# Fitting a nanobody to a Ruminococcus nucleotidyltransferase domain protein

A tyrosine on a helix, flanked by leucines and aspartates, marks the site on this target, a nucleotidyltransferase domain protein from Ruminococcus. Every structure and binding outcome here is computed, not measured.

Target: MVTLEEMLNDETIQDIIKYAKQYDLDKVVLFGSRAKGIARKFSDYDLLIYGDEPSMLDYYLFLTDEYLSPYSFDVVIDGHYSKELKEEVDNTGVVIYEKVR

Starting nanobody: QVQLQESGGGLVQAGGSLRLSCAASGTDEIPLMAGWYRQAPGKERELVAGIYWSGETKYADSVKGRFTISRDNAKNTVYLQMNSLKPEDTAVYYCAVIVEDPDETGTLLKYWGQGTQVTVSS

The two are predicted to dock like this:
Amino acid sequence: MVTLEEMLNDETIQDIIKYAKQYDLDKVVLFGSRAKGIARKFSDYDLLIYGDEPSMLDYYLFLTDEYLSPYSFDVVIDGHYSKELKEEVDNTGVVIYEKVR
Amino acid sequence: QVQLQESGGGLVQAGGSLRLSCAASGTDEIPLMAGWYRQAPGKERELVAGIYWSGETKYADSVKGRFTISRDNAKNTVYLQMNSLKPEDTAVYYCAVIVEDPDETGTLLKYWGQGTQVTVSS
Repeated sequence: MVTLEEMLNDETIQDIIKYAKQYDLDKVVLFGSRAKGIARKFSDYDLLIYGDEPSMLDYYLFLTDEYLSPYSFDVVIDGHYSKELKEEVDNTGVVIYEKVR
Repeated sequence: QVQLQESGGGLVQAGGSLRLSCAASGTDEIPLMAGWYRQAPGKERELVAGIYWSGETKYADSVKGRFTISRDNAKNTVYLQMNSLKPEDTAVYYCAVIVEDPDETGTLLKYWGQGTQVTVSS
């Protein structure tokens, strides 16, 4: 499992959180190899995001088309996922951002 | 395969109006999002207006009250009515849509139009 210290030292995770706040998302869950602590150097960032429809879709388009990064992002939005993916997220995912309101 | 065809751009005097259209083919479903972005020379591409699956709309502050986004689901077409145009609105306008992949639940697909020039003269 990825640790809080590892997340604080990952510039890409910090940017994911920064833009999640900017786009007013409710929550971001990191899953897949990076959440499990077994990622290779250039493994994708797998994200399940939560929020209002405009927030999630605008964030998705920004992160995947405008944000300059050597990494690829797999973004899944709340309500649009397979049962198998949701089980993976529930079992191994790490909440990296959640709005306090 | 989704394809987007934009139309309606051109040259107009300040204070005038234009109506942009973006017709989508290759899908019968309502996109999760359809919208218009613009990019002026030397600037980043910015959202101008978006319409979402719920029917909710969103506008850039600079165009509120002057521009209106709408859609015709029967024609699978989104429109941008641009009134009270200013020289600052000069840009290439891009249509964008986001759909869910019909063959892979949870996978999002995004499509961009080729862009249409809008030029507003003084």

Numbering is sequential along each chain, not an antibody scheme. The tyrosine is target Y60, and the site also takes in a strand (D74 to I77) and a loop (H80 to S82). Each round mutates the working design, initially the starting nanobody, and is compared with it.

## Round 1

What do L32F in CDR1 and E100M in CDR3 do?

Prediction: Computed binding goes down sharply. Binder L32 rests against target L57, and E100 hydrogen-bonds to target H80. The mutant cannot be placed reliably, so crowding by phenylalanine is only a guess. Neither mutation is kept.

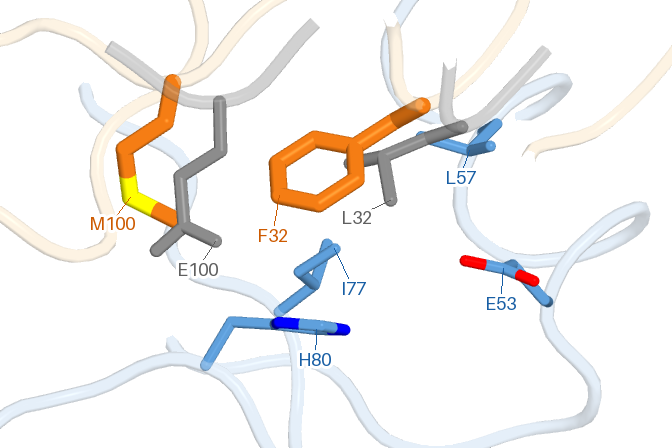
L32F and E100M near target L57 and H80, with old side chains gray, new ones orange and target residues blue. These views use one predicted model apiece and draw its polar contacts as dashes; the description keeps to bonds found in a majority of the models.

## Round 2

How does the nanobody fare with W53S in CDR2 and G106L and K110N in CDR3?

Prediction: The set is roughly neutral and is not adopted. Binder S53 gains a hydrogen bond to target E53, and L106 packs against target Y81, S82 and L85. Binder N110 hydrogen-bonds to target Y60 but gives up lysine's bonds to T64 and D65. Gains and losses may cancel.

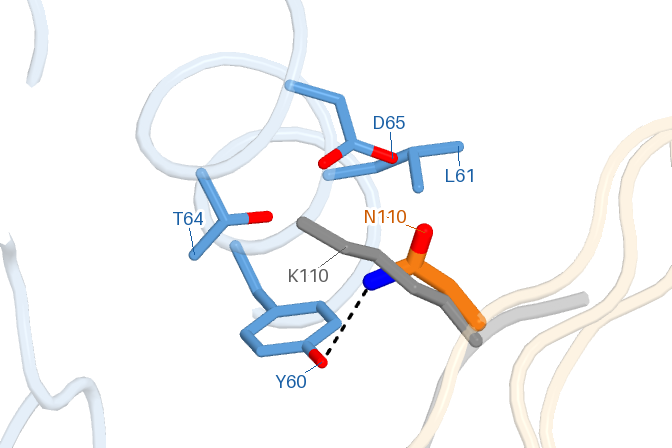
K110N beside target Y60, L61, T64 and D65.

## Round 3

What follows from M33F in CDR1, Y52N in CDR2 and E100S?

Prediction: These are strongly deleterious and are dropped. Binder M33 and Y52 both cover target L57, and Y52 also hydrogen-bonds to target D58. Asparagine probably cannot match the ring's reach, though no trustworthy complex emerges to show it.

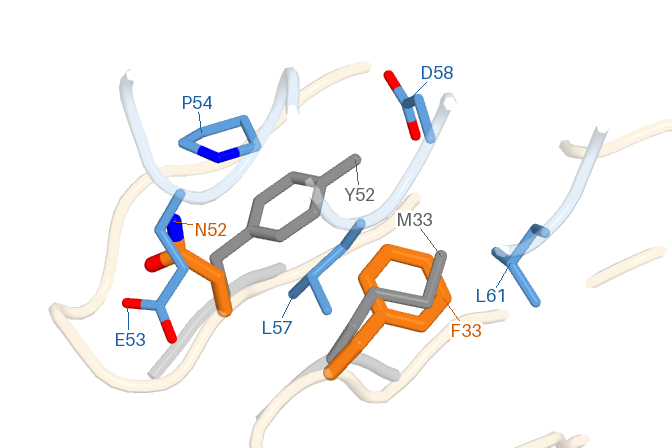
Y52N and M33F near target P54, L57 and D58.

## Round 4

What happens with I98L and L109S in CDR3?

Prediction: Computed binding falls steeply, and the pair is discarded. Binder I98 lies against target L57 and Y60, while L109 only grazes Y60. Leucine's different branching might fit poorly at 98, but the mutant's placement is too uncertain to tell.

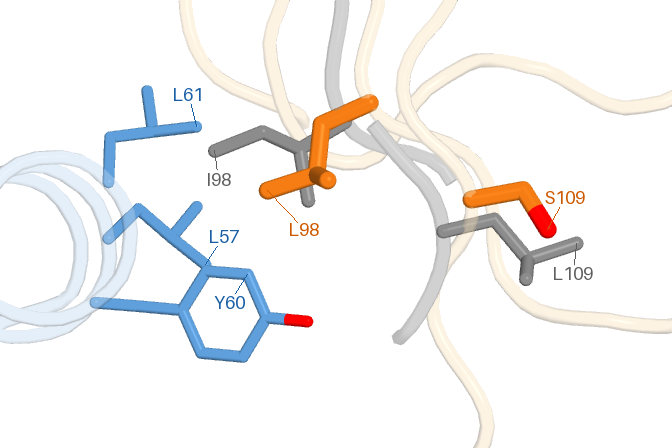
I98L and L109S near target L57, Y60 and L61.

## Round 5

What about T105G and L109T in CDR3?

Prediction: The modelled interface improves, and both enter the working design. Binder 105 trades packing on target Y81 for a hydrogen bond between its backbone and that of target S82, perhaps because glycine lets the loop approach closely. Binder T109 remains marginal. In the binder's framework, Y37 gains a hydrogen bond to target D65, while R45 loses its salt bridge to target E66.

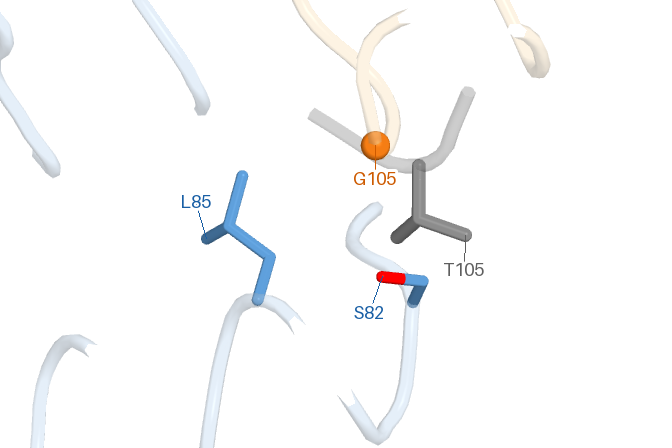
T105G near target S82 and L85, with the old binder laid onto the new pose.

## Round 6

How do I98V, G105F and L108W, all in CDR3, affect binding?

Prediction: Predicted affinity is much lower, and none is retained. Binder L108 packs against target Y60 and V75 and pairs with the V75 backbone, while G105 bonds to target S82. Bulky rings could disrupt these close approaches, although no dependable structure is available.

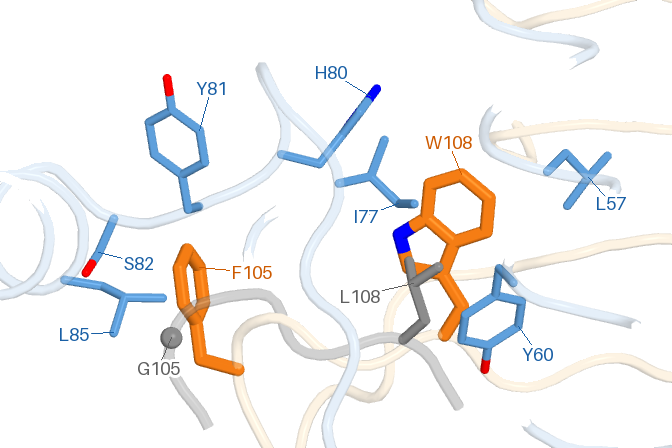
L108W and G105F near target Y60, I77 and S82.

## Round 7

What if I98V comes with W53R and, in CDR3, E104R?

Prediction: This combination is beneficial and is carried forward. Binder R53 forms a salt bridge with target E53 and a hydrogen bond with H80, and binder R104 pairs with target D74. Positive charge plausibly suits these acidic surroundings. The smaller V98 keeps only target Y60, losing L57 and L61, so valine alone is unlikely to explain round 6.

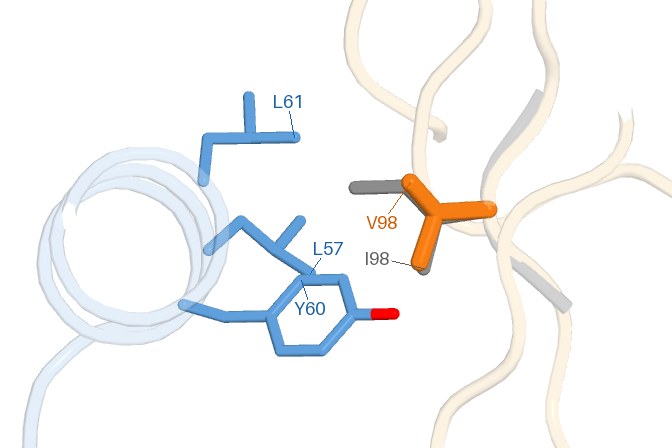
I98V beside target L57, Y60 and L61.

## Round 8

What is the effect of L108S with K110H?

Prediction: The pair is very harmful and is set aside, with no credible binding arrangement found. Serine is too small to replace binder L108 against target Y60, V75 and I77. Histidine, shorter and mostly uncharged, is unlikely to keep K110's salt bridge to target D65.

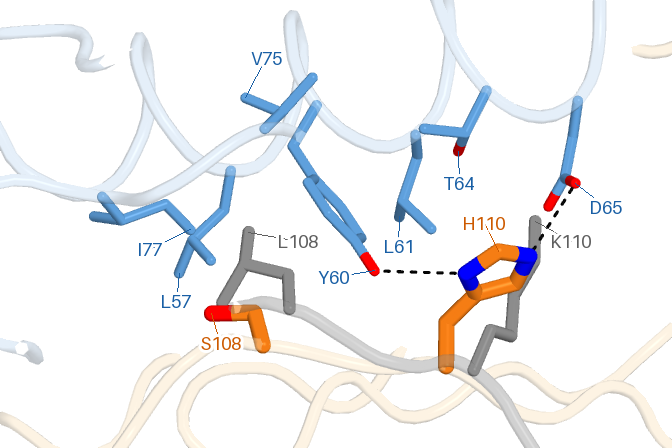
K110H and L108S near target Y60, D65, V75 and I77.

## Round 9

How do Y52H, R53K and the CDR3 mutation T107S turn out?

Prediction: Computed binding drops heavily, so the working design stands. Binder Y52 bonds to target D58, R53 to target E53 and H80, and T107 leans on target D74. The substitutions look mild, yet the model cannot settle on a complex, leaving the cause unresolved.

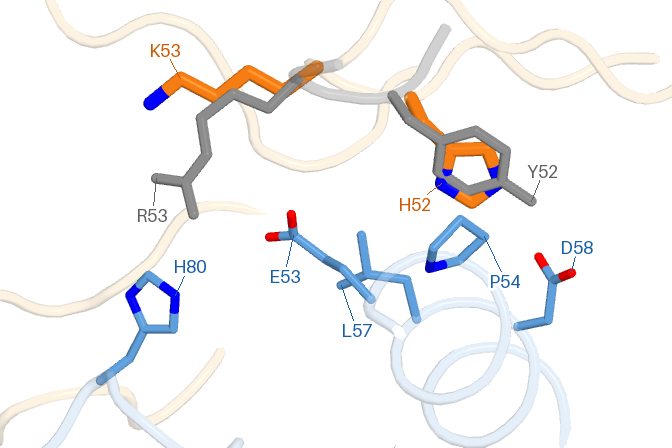
Y52H and R53K near target E53, D58 and H80.

## Round 10

What comes of Y52F, V98A and L108K?

Prediction: Together they are severely deleterious and are rejected. Phenylalanine lacks the hydroxyl that binds target D58, alanine offers target Y60 less surface, and lysine brings charge to the nonpolar V75 and I77. Any could matter, as the mutant's position is uncertain.

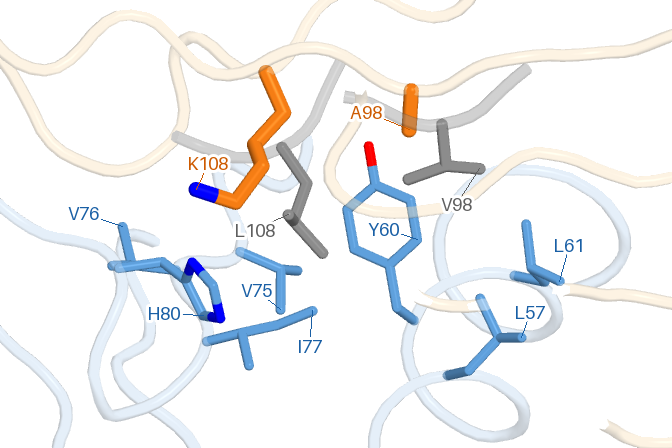
L108K and V98A near target Y60, V75 and I77.

## Round 11

Where do K58M in CDR2, T107S and T109N lead?

Prediction: The modelled interface deteriorates badly, and the mutations are dropped. Binder S107 gains a hydrogen bond to target D74, and N109 still only brushes target Y60. Uncharged M58 loses the binder's salt bridge to target D58, the likeliest cost.

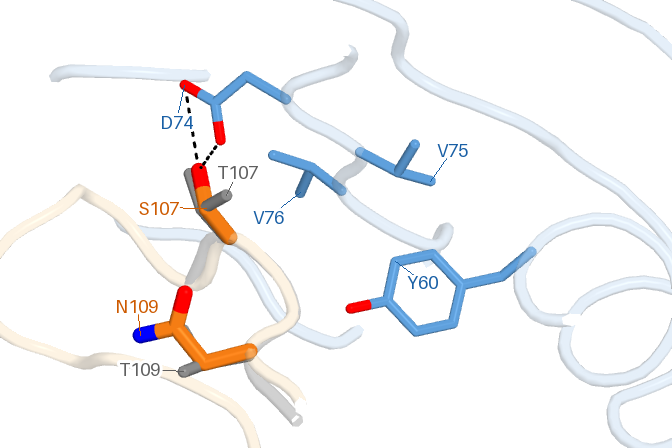
T107S and T109N near target Y60 and D74.

## Round 12

What do L32N, G105P and T109S change?

Prediction: Predicted affinity is far lower, and the working design stays. Binder N32 keeps target L57 and adds a hydrogen bond to E53, but binder R53 loses its salt bridge there. P105 loses the bond to target S82, plausibly because proline is rigid and has no backbone NH.

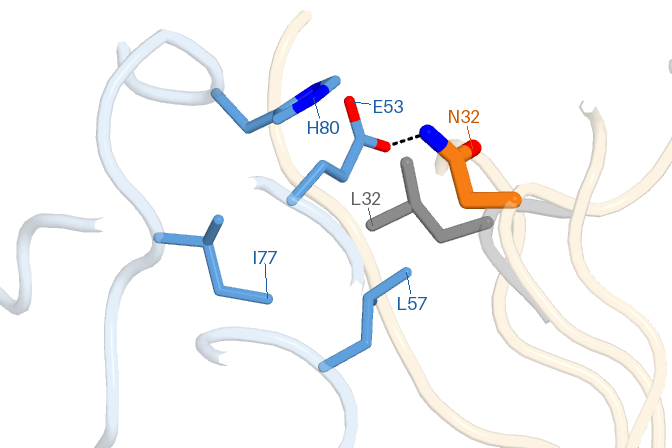
L32N among target E53, L57, I77 and H80.

## Round 13

How does V98E with R104N compare?

Prediction: It is very harmful and is not kept. Binder E98 hydrogen-bonds to target Y60 but puts a charge near the target's leucines, which is probably costly. Binder N104 loses the salt bridge to target D74, and K110 loses its contacts with target L61 and T64.

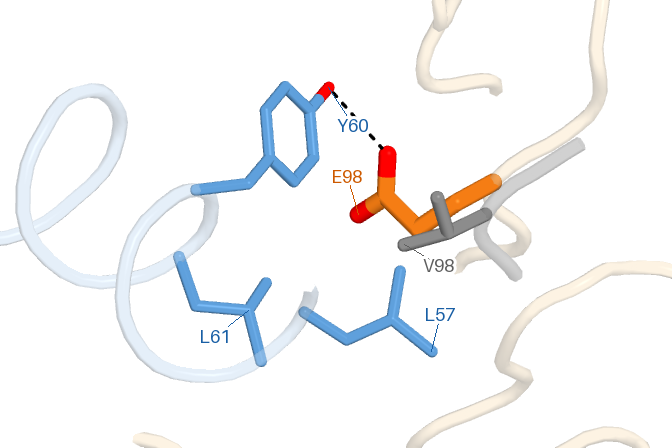
V98E beside target L57, Y60 and L61.

## Round 14

What results from S54N in CDR2 and K110R?

Prediction: Computed binding goes up, and both join the working design. Binder N54, formerly without a steady partner, just reaches target P54. R110 keeps target L61 and the D65 salt bridge but loses the T64 hydrogen bond. Added packing nearby may explain the gain: binder L32 meets target I77, and M33 and V98 regain target L57.

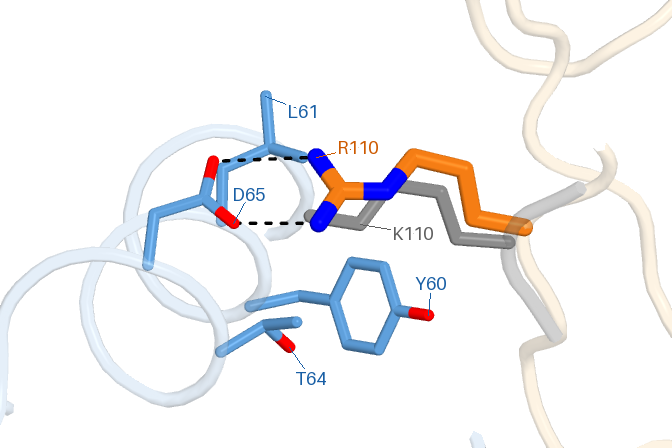
K110R beside target L61, T64 and D65.

## Round 15

What happens when Y52W, G105A and L108K are combined?

Prediction: The set is strongly deleterious and is discarded, with no reliable complex to inspect. Tryptophan lacks the hydroxyl that binder Y52 offers target D58. Alanine may hinder the approach to target S82, and lysine again faces the target's nonpolar V75 and I77.

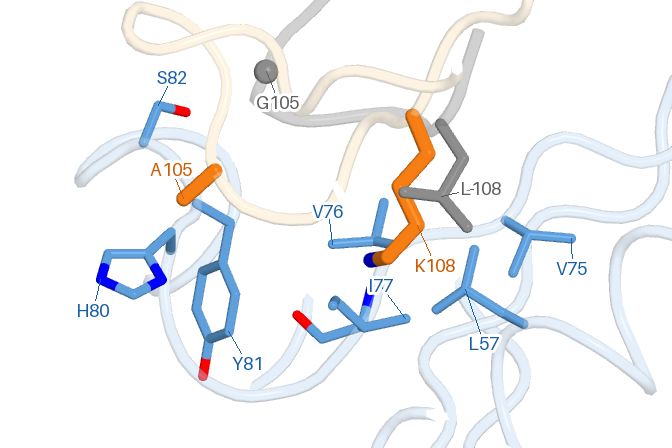
L108K and G105A near target V75, I77 and S82, with the variant laid onto the earlier design's pose.

## Round 16

What do I30G and M33L in CDR1 do alongside E100A?

Prediction: They are helpful and are adopted. Binder 30 has no steady target contact before or after, L33 covers target L57 and L61 as methionine did, and A100 retains only a glancing contact with target H80. Binder R53 loses its salt bridge to target E53. These contacts do not explain the gain, but they suggest that losing glutamate 100 was not by itself the problem in rounds 1 and 3.

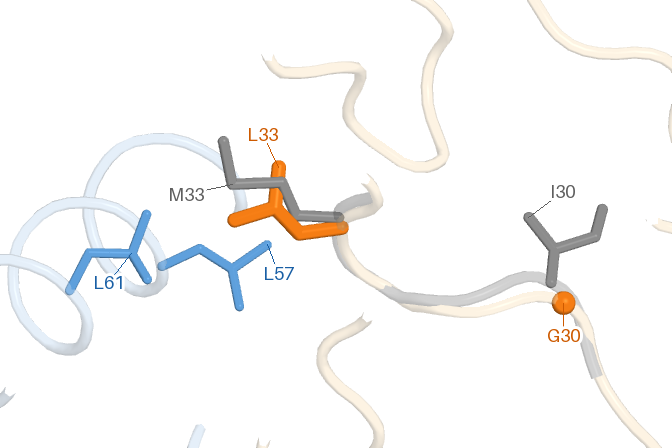
M33L and I30G near target L57 and L61.

## The resulting nanobody

The round 16 design is the best overall, with a confidently modelled interface and predicted binding far above the start. It carries I30G, M33L, W53R, S54N, I98V, E100A, E104R, T105G, L109T and K110R.

Final nanobody: QVQLQESGGGLVQAGGSLRLSCAASGTDEGPLLAGWYRQAPGKERELVAGIYRNGETKYADSVKGRFTISRDNAKNTVYLQMNSLKPEDTAVYYCAVVVADPDRGGTLTRYWGQGTQVTVSS

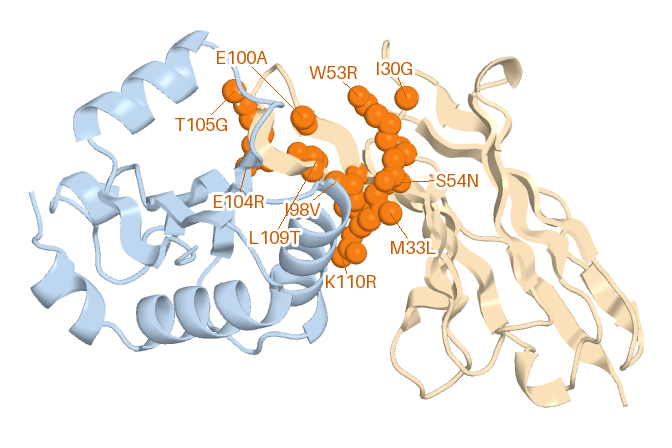
The final complex, with the target pale blue, the binder pale orange and side chains that differ from the start as orange spheres.

## What this target wants

Mutations always come in groups here, so each position's role is an inference. The predictions favor a nonpolar center: leucines at binder 32 and 33 over target L57, valine at 98 against target Y60, and leucine at 108 against target Y60, V75 and I77. Around it, they favor positive charges, with binder K58, R104 and R110 meeting target D58, D74 and D65. They also favor tyrosine at binder 52, which packs on target P54 and L57 while bonding to D58, and glycine at 105 for the backbone bond to target S82.

Every variant that replaces binder Y52, L108 or G105 is predicted to bind far worse. The predictions also argue against adding charge or bulky rings to the center, and against giving up the salt bridges to target D58 and D74.